User: My starting design is a 114-residue nanobody against a bacterial protein containing a protein kinase domain, possibly just one domain of the full protein.

Target: MAERYSNQLSYGANNLVIALSETEVAKIFRGDTRSDIGSEAEKLKVANRINELMVRFIRLDYDDEHSWDMLIMERLYPLDFRSLEISKRELLLDVFEDELRQLHQAGFVHRDVRQPSDQSGERYDNVFLTNQGLRLIDAGISALRVQVGDKLFGKYLEIEEREMAEFRTYFLNR

Binder: QVQLQESGGGLVQAGGSLRLSCAASGSISNLIFRGWYRQAPGKQREFVAISNRGNIRAAGSVKGRFTISRDNAKNTVYLQMNSLEPEDTAVYYCNVVDGLIEYWGQGTQVTVSA

Predicted starting complex, target first:
């Protein structure tokens, strides 16, 4: 069995994420994954054309041995932000929010910045500090304005603005 | 290990300009932060300008007057300071962060006379 790269990229039993190399990971799709994988790949490509906030899409691939569709993306290496002084955390957040708003203006909304709370508290498993700054992963439920329309997209934006402010408080107080 | 050396400080009259340079001993292209801080006498060190992934932020007090930039081929970070005011008088420090390790220069004095 391929080694799991990060539990933070998994959604229970639906998608396994494995490291392919030092620079690439594969998100594994099973069932009717070709339609879902294509939608996620499209969303990543839209975001990647705007800035570097969303994890970089590389290619779609297929594993003949296991009959898996694979979404190939750059491999991220998380850093523990708690070691950074507050002034630097504030600058990272300013950049994060600016880049996320750039995606919003381009018609992309992530929708999964703050995952629902479990018994242990709030979860921000899709936001990583790396040596390149704050990054987002997992466009699985992200939305494009051209697909969902202006009205629904606007509602998603309001929610994500609120979640951005909550993330700032979380990131500064941990 | 990265070593940083600032240059370009000095005495300038209010309204004048200076360009600070920070030469690094290694590559600066893949660092989480490249920036400038300053410390006036009797004050804590404060943020001036920083870049992350090509995005540029400057402190409110210097916004529009100071610009950070870099030359990756020369491993050099710059701070262009325009419309200088006496309140900009401080020691200016270059700072870079790699893998959460901070590197600081020794500082260069900027003095702005009325």
């Amino acid at each position: 069995m391929a080694e799991r790269y990060s539990n933070q990229l998994s959604y229970g039993a639906n998608n396994l994420v494995i490291a392919l190399s030092e620079t690439e990971v594969a998100k594994i799709f099973r069932g009717d994954t070709r339609s879902d994988i294509g939608s996620e790949a499209e969303k990543l490509k839209v975001a990647n054309r705007i800035n570097e906030l969303m994890v970089r899409f590389i290619r779609l691939d297929y594993d003949d041995e296991h009959s898996w569709d694979m979404l190939i993306m750059e491999r991220l290496y998380p850093l523990d932000f708690r070691s950074l002084e507050i002034s630097k955390r504030e600058l990272l957040l300013d950049v994060f929010e600016d880049e996320l708003r750039q995606l919003h203006q381009a018609g992309f909304v992530h929708r999964d910045v703050r995952q629902p709370s479990d018994q242990s508290g709030e979860r921000y498993d899709n936001v990583f500090l790396t040596n390149q700054g704050l990054r987002l992963i997992d466009a699985g439920i992200s939305a494009l304005r051209v697909q969902v329309g202006d009205k629904l997209f606007g509602k998603y934006l309001e929610i994500e603005e609120r979640e951005m402010a909550e993330f700032r408080t979380y990131f500064l107080n941990r | 290990q990265v070593q940083l050396q600032e240059s370009g400080g000095g005495l300038v009259q209010a309204g004048g300009s200076l360009r600070l340079s920070c030469a690094a001993s290694g590559s600066i292209s893949n660092l989480i932060f490249r920036g400038w801080y300053r410390q006036a006498p009797g004050k804590q060190r404060e943020f001036v300008a920083i870049s992350n992934r090509g995005n540029i932020r400057a402190a409110g007090s210097v916004k529009g007057r100071f610009t950070i930039s870099r030359d990756n081929a020369k491993n050099t970070v710059y701070l262009q300071m325009n419309s200088l005011e006496p309140e900009d008088t401080a020691v200016y420090y270059c700072n870079v962060v790699d893998g959460l390790i901070e590197y600081w220069g020794q500082g260069t004095q900027v003095t702005v006379s009325a």

How does it sit?

Advisor: All structures and binding effects here are computed, not measured. Numbering is sequential along each chain, not an antibody scheme.

The binder lies along a target helix, with Phe33 in CDR1 against the target's Lys88, Leu91 and Leu92. In CDR2, Arg53 and Arg57 form salt bridges to the target's Glu99 and Asp94. CDR1 and CDR3 both hydrogen-bond to Asn131 in a target loop. This design is our first reference, and any mutant that improves on the reference replaces it.

User: Imagine changing only E102Q. Glu102, in CDR3, just grazes the target's Lys88. How would affinity compare?

Advisor: Predicted affinity is much lower, and no reliable binding pose emerges. Glutamine keeps the shape but drops the charge, so attraction to the lysine may matter more than the faint contact suggests.

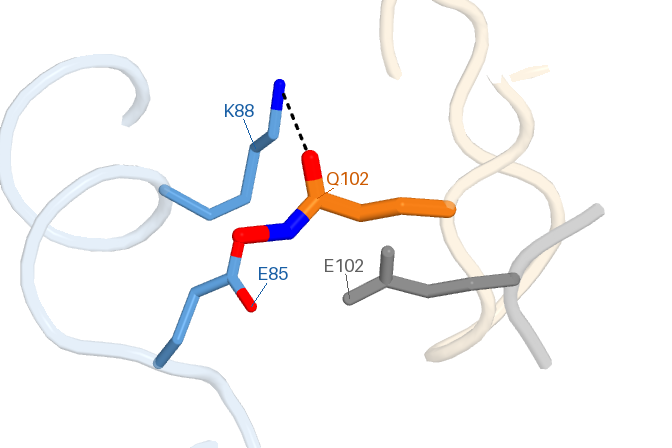
E102Q beside target Glu85 and Lys88, with the old side chain gray, the new one orange and target residues blue. Here and below, any dashes link polar atoms that lie close in one sampled model; the description keeps to bonds found in a majority of the models.

User: Phe33 sits on the target's Lys88, Leu91 and Leu92, while CDR2's Ile50 and Asn55 touch its Leu91 and Val95, respectively. Does F33W+I50L+N55D reduce affinity?

Advisor: Yes, sharply, by prediction, leaving no dependable pose. A bulkier ring or new negative charge near this acidic helix could be responsible, but the mutations cannot be separated.

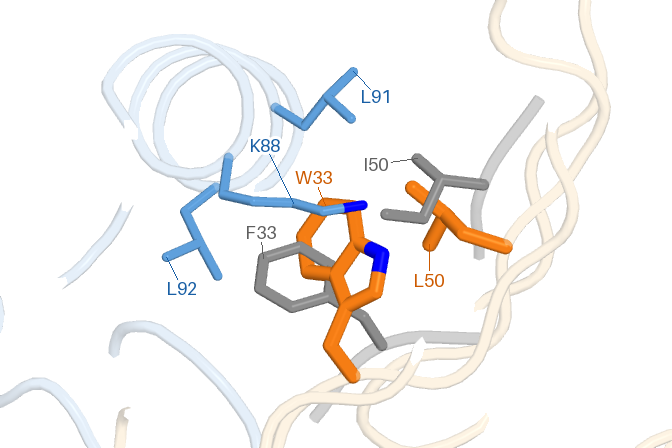
F33W and I50L with target Lys88, Leu91 and Leu92.

User: Asn95, in CDR3, hydrogen-bonds to the target's Lys88. In deciding what to keep, should I expect N95T to bind worse?

Advisor: Yes, it is predicted to bind worse than the reference. Thr95 makes no lasting target contact, probably because it is too short to reach the lysine.

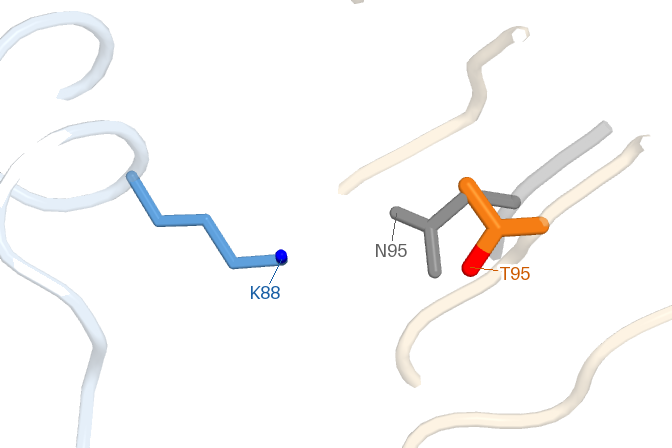
N95T with target Lys88.

User: Leu31, in CDR1, brushes the target's Asn131. Arg57 lies on its Leu91 and pairs with Asp94. Does L31T+R57K bind less or more avidly?

Advisor: More avidly, in the prediction, so it becomes the reference. Thr31 still only brushes Asn131, and Lys57 keeps the Leu91 contact and salt bridge. Such similar contacts do not explain the gain.

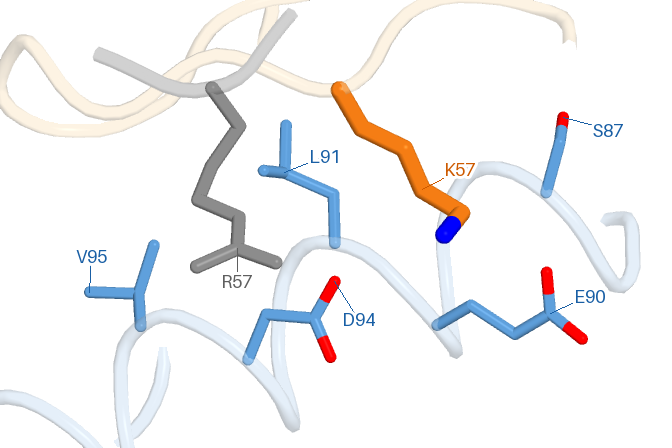
R57K with target Glu90, Leu91 and Asp94.

User: Picture N52D+R53G+D98H. Asn52, in CDR2, touches the target's Leu91. Arg53 pairs with its Glu99 and hydrogen-bonds to its Gln132 and Leu134 backbone. Asp98, in CDR3, hydrogen-bonds to its Asn131. Where would affinity land?

Advisor: Far below the reference, by computation, with no trustworthy pose. Glycine cannot replace arginine's links to both helix and loop, though the other mutations may contribute.

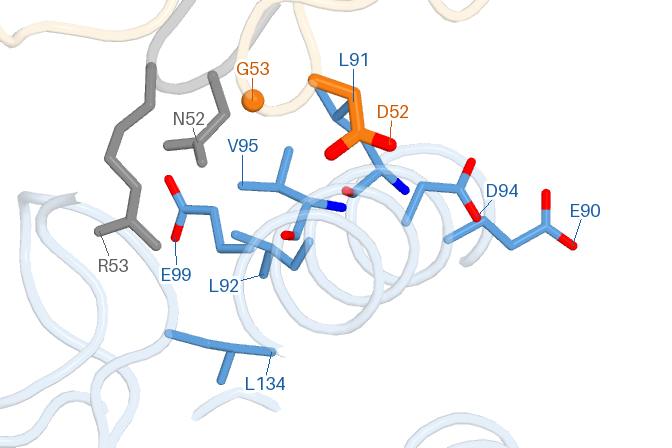
R53G and N52D, laid onto the earlier design's pose, with target Leu91, Val95, Glu99 and Leu134.

User: In this reference, Phe33 nestles among the target's Leu84, Lys88, Leu91 and Leu92. Does F33Q weaken binding?

Advisor: Yes, predicted affinity drops steeply and the pose becomes uncertain. Polar glutamine is probably a poor substitute for a broad, nonpolar ring among these leucines.

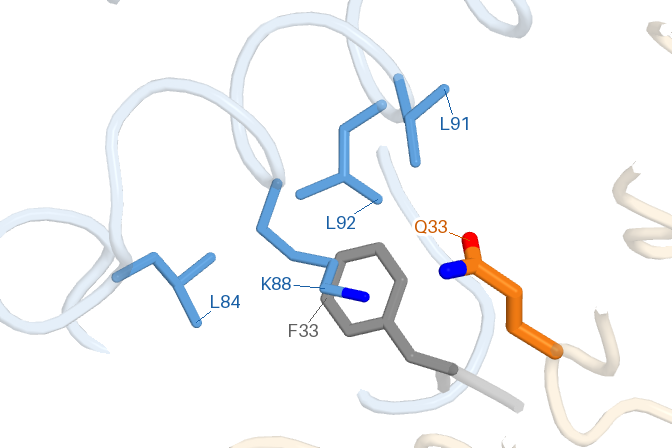
F33Q with target Leu84, Lys88, Leu91 and Leu92.

User: Asn55 rests on the target's Val95. Should N55Y bind worse?

Advisor: No, it is expected to bind better, and becomes the reference. Tyr55 keeps Val95, lies against the target's Asp98 and hydrogen-bonds to that residue and Gln102. The ring likely covers more helix while carrying a hydroxyl to partners asparagine could not reach.

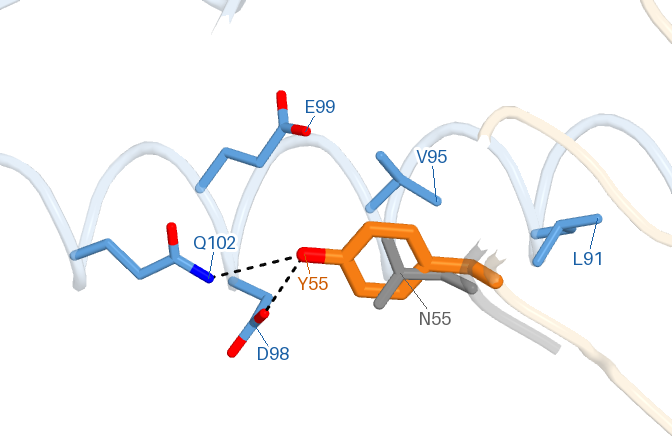
N55Y with target Val95, Asp98 and Gln102.

User: Asn30, in CDR1, makes a backbone hydrogen bond to the target's Asn131, and Arg53 links its Glu99 and loop backbone. Is N30D+R53I more or less avid?

Advisor: Less avid, as modelled. Asp30 keeps the backbone bond, but Ile53 only skims the target's Val95, Glu99 and Gln132, and the binder's Ile32 leaves target Gly133. Losing arginine's salt bridge and hydrogen bonds is the likelier cause, though it is not isolated.

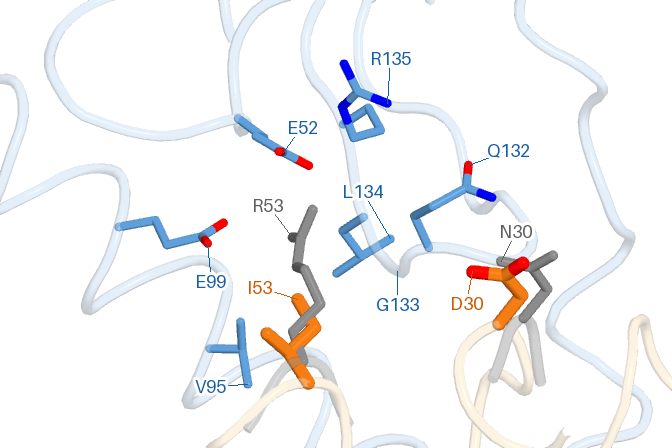
R53I and N30D with target Val95, Glu99, Gln132 and Leu134.

User: Suppose we take K57L+V97Q+I101V. Lys57 now pairs with the target's Glu90 and touches Leu91. In CDR3, Val97 rests on the target's Lys88, and Ile101 has no stable contact. How does affinity compare?

Advisor: Predicted affinity is higher, making this the reference. Leu57 trades the salt bridge for packing on the target's Ser87 and Leu91, Gln97 hydrogen-bonds to Lys88, and Val101 still makes no lasting contact. The binder's Tyr37 loses its bond to Lys88, and its Leu100 leaves target Asp80 and Leu84. The new contacts may outweigh these losses, but no single mutation can be credited.

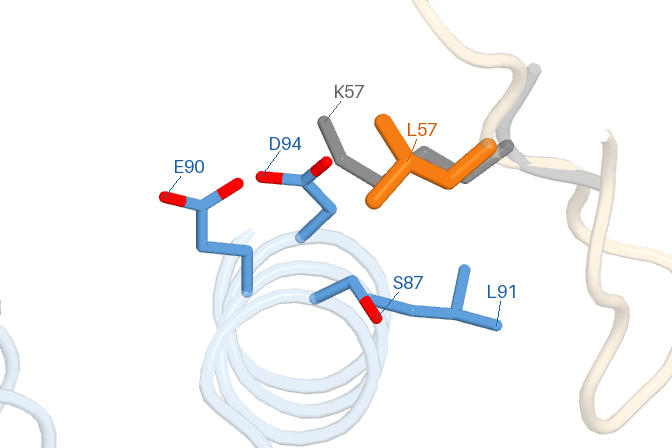
K57L with target Ser87, Glu90 and Leu91.

User: Ser51, in CDR2, hardly touches the target's Leu91. Does S51F lower affinity?

Advisor: Yes, it is predicted to. Phe51 finds no persistent target contact, so its bulk may instead disturb how CDR2 sits.

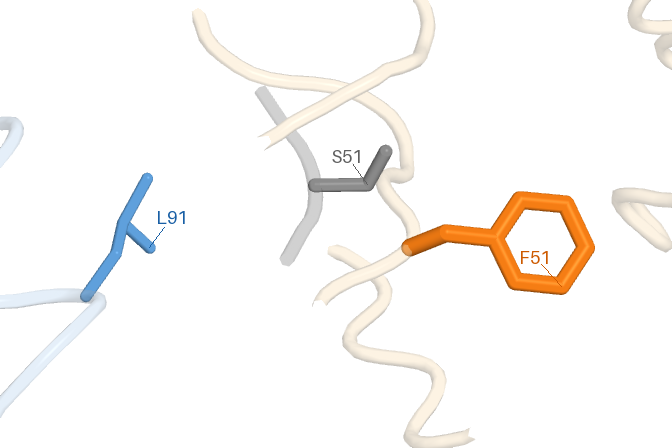
S51F with target Leu91.

User: Ile32 lies on the target's Asn131 and Gly133. In CDR3, Gly99 bonds through its backbone to Asn131, and Leu100 touches target Leu79. Should I32Q+G99P+L100G bind worse?

Advisor: Yes, far worse by prediction, with no convincing pose. Two nonpolar side chains go, and proline restricts the backbone and removes its hydrogen-bond donor. Any of these could loosen the hold on the target loop.

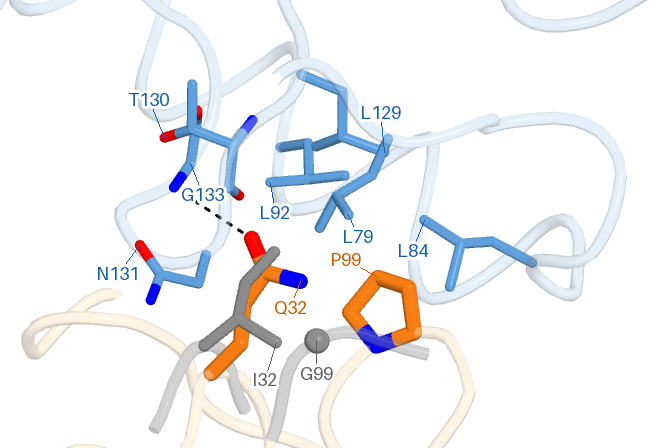
I32Q and G99P with target Leu79, Asn131 and Gly133.

User: Arg53 holds the target's Glu99 and loop backbone, and Tyr55 its Val95, Asp98 and Gln102. Would R53Y+Y55E bind less or more avidly?

Advisor: Much less avidly, in the computation, and no pose is reliable. Removing a positive charge and adding a negative one probably suits this acidic stretch poorly.

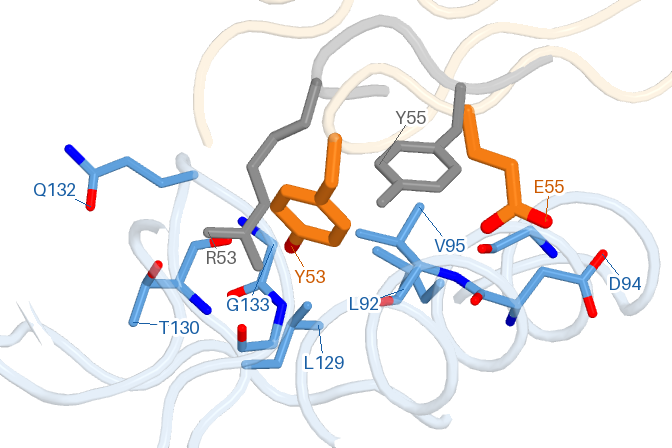
R53Y and Y55E, laid onto the earlier design's pose, with target Asp94, Val95, Gln132 and Leu134.

User: Consider F33L+S51T+Y55T. Phe33 fills the target's leucine patch, Ser51 grazes its Leu91, and Tyr55 spans its Val95 to Gln102. What happens to affinity?

Advisor: It is predicted to fall. Leu33 keeps the target's Leu91 and Leu92 but loses Leu84 and Lys88, and Thr51 makes no stable contact. Thr55 touches Val95 and hydrogen-bonds to Glu99, giving up Asp98 and Gln102. Smaller replacements for both rings probably cover the helix less well.

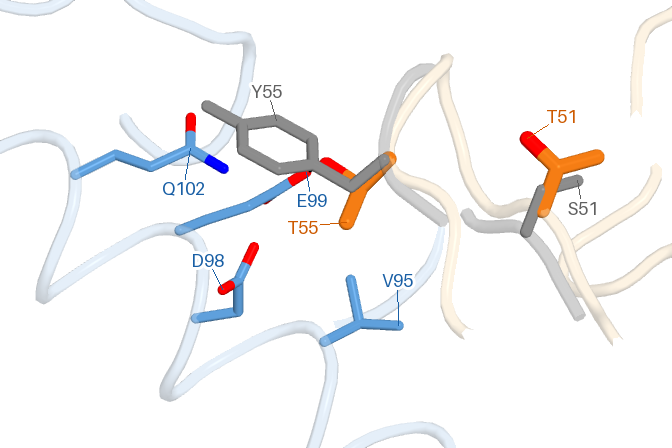
Y55T and S51T, the old binder laid onto the new pose, with target Val95, Asp98, Glu99 and Gln102.

User: Tyr55 hydrogen-bonds to the target's Asp98 and Gln102. Does Y55D alone cost affinity?

Advisor: Yes, heavily, by prediction. Asp55 loses those bonds and puts negative charge beside the target's Asp98 and Glu99. Repulsion likely compounds the loss of the ring, and may also have hurt the earlier mutants with acids here.

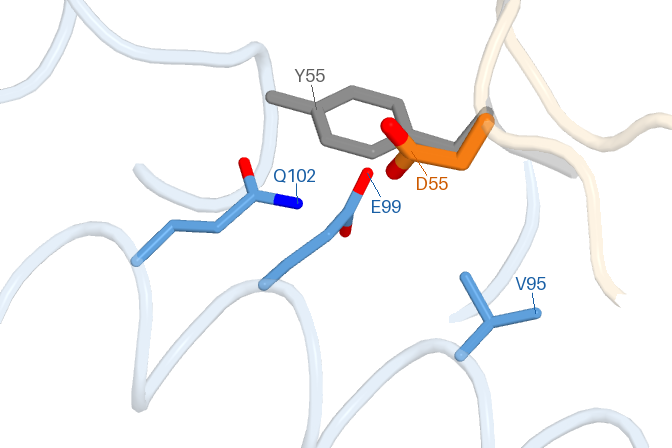
Y55D, the old binder laid onto the new pose, with target Val95, Glu99 and Gln102.

User: Ser51 skims the target's Leu91, Arg53 ties its Glu99 to the loop, and the binder's Asp98 bonds to target Asn131. Should S51G+R53Y+D98L bind worse?

Advisor: Yes, it is expected to bind much worse. Gly51 still skims Leu91, Tyr53 merely rests on target Gln132, and Leu98 has no lasting contact. The binder's Asn30 and Asn52 also lose hydrogen bonds to the target loop, suggesting that this polar network unravels.

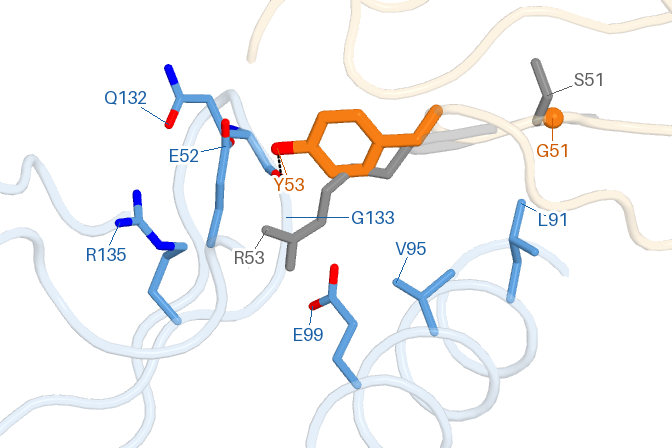
R53Y and S51G with target Leu91, Glu99 and Gln132.

User: With Ser51 at the fringe of the target's Leu91, is S51R less or more avid?

Advisor: Far less avid, as predicted. Arg51 also hardly touches Leu91, while the binder's Glu102 comes near the like-charged target Glu85. These contacts do not fully explain the drop; as with phenylalanine, there may be too little room.

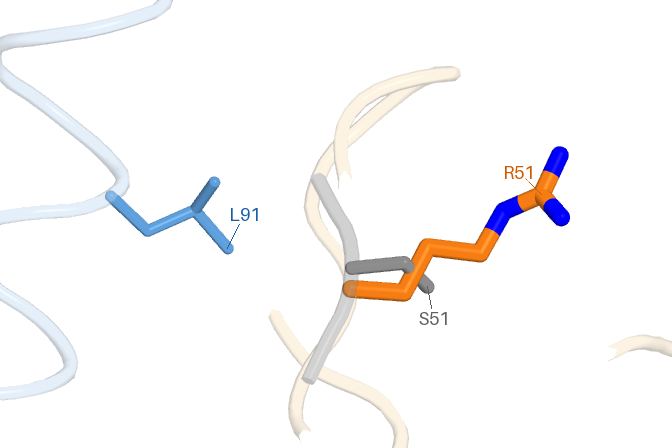
S51R with target Leu91.

User: Imagine F33G+Y55R, replacing the ring on the target's leucines and the one by its Val95 and Asp98. How would affinity compare?

Advisor: Modelled affinity is much lower. Gly33 scarcely reaches the target's Leu91. Arg55 lies on Leu91 and Val95 but forms no salt bridge with the nearby acids. Emptying the leucine patch probably matters, though both rings go together.

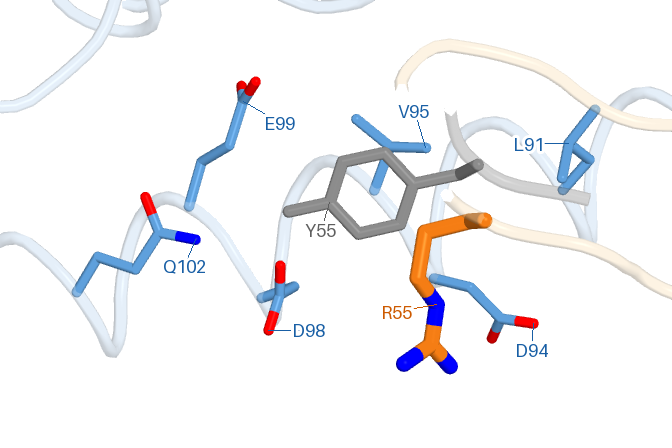
Y55R with target Leu91, Val95, Asp98 and Glu99.

User: Ser51 brushes the target's Leu91, and Gly99's backbone bonds to its Asn131. Does S51N+G99S reduce affinity?

Advisor: Yes, greatly, according to the prediction. Ser99 keeps the bond, and Asn51 has no stable contact. Elsewhere, the binder's Ile32, Phe33 and Tyr37 lose contacts with target Gly133, Leu84 and Glu85, respectively. Either larger side chain might shift the fit, but the cause is unclear.

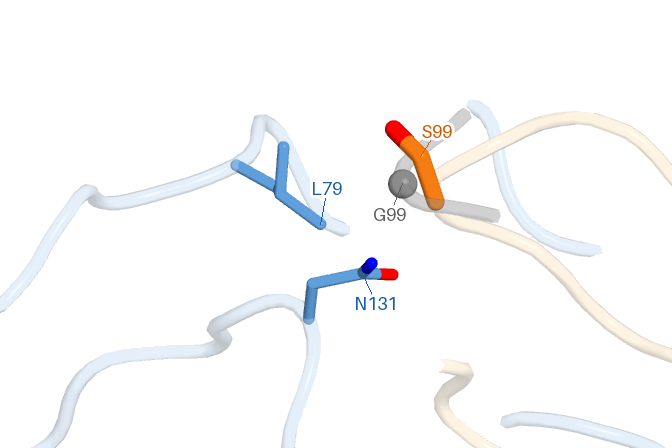
G99S with target Leu79 and Asn131.

User: Which design comes out best, and what does this target want?

Advisor: The best carries L31T+N55Y+R57L+V97Q+I101V. It has a confidently modelled interface and is predicted to bind far better than the start.

Final binder: QVQLQESGGGLVQAGGSLRLSCAASGSISNTIFRGWYRQAPGKQREFVAISNRGYILAAGSVKGRFTISRDNAKNTVYLQMNSLEPEDTAVYYCNVQDGLVEYWGQGTQVTVSA

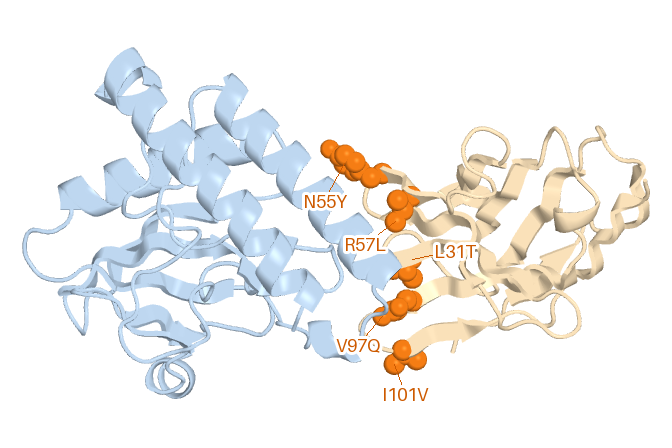
The final complex, target pale blue and binder pale orange, with side chains that differ from the start as orange spheres.

Along the target helix, the predictions favor nonpolar cover: Phe33 on the leucine patch, with Ile50 and Leu57 against Ser87 and Leu91. They favor tyrosine at binder position 55, the only gain traced to a single mutation, reaching the target's Asp98 and Gln102.

Around that core, they favor well-placed polar partners. The binder's Asn95 and Gln97 hydrogen-bond to target Lys88, and its Glu102 now forms a salt bridge there. Arg53 links target Glu99 to the Gln132 and Leu134 backbone, although it is only ever replaced alongside other mutations. The binder's Asn30, Asp98 and Gly99 hold target Asn131.

The predictions argue against an acid at binder position 55, a polar or smaller residue at 33, shortening Asn95, neutralizing Glu102, and bulk at 51, where serine is preferred despite hardly meeting the target.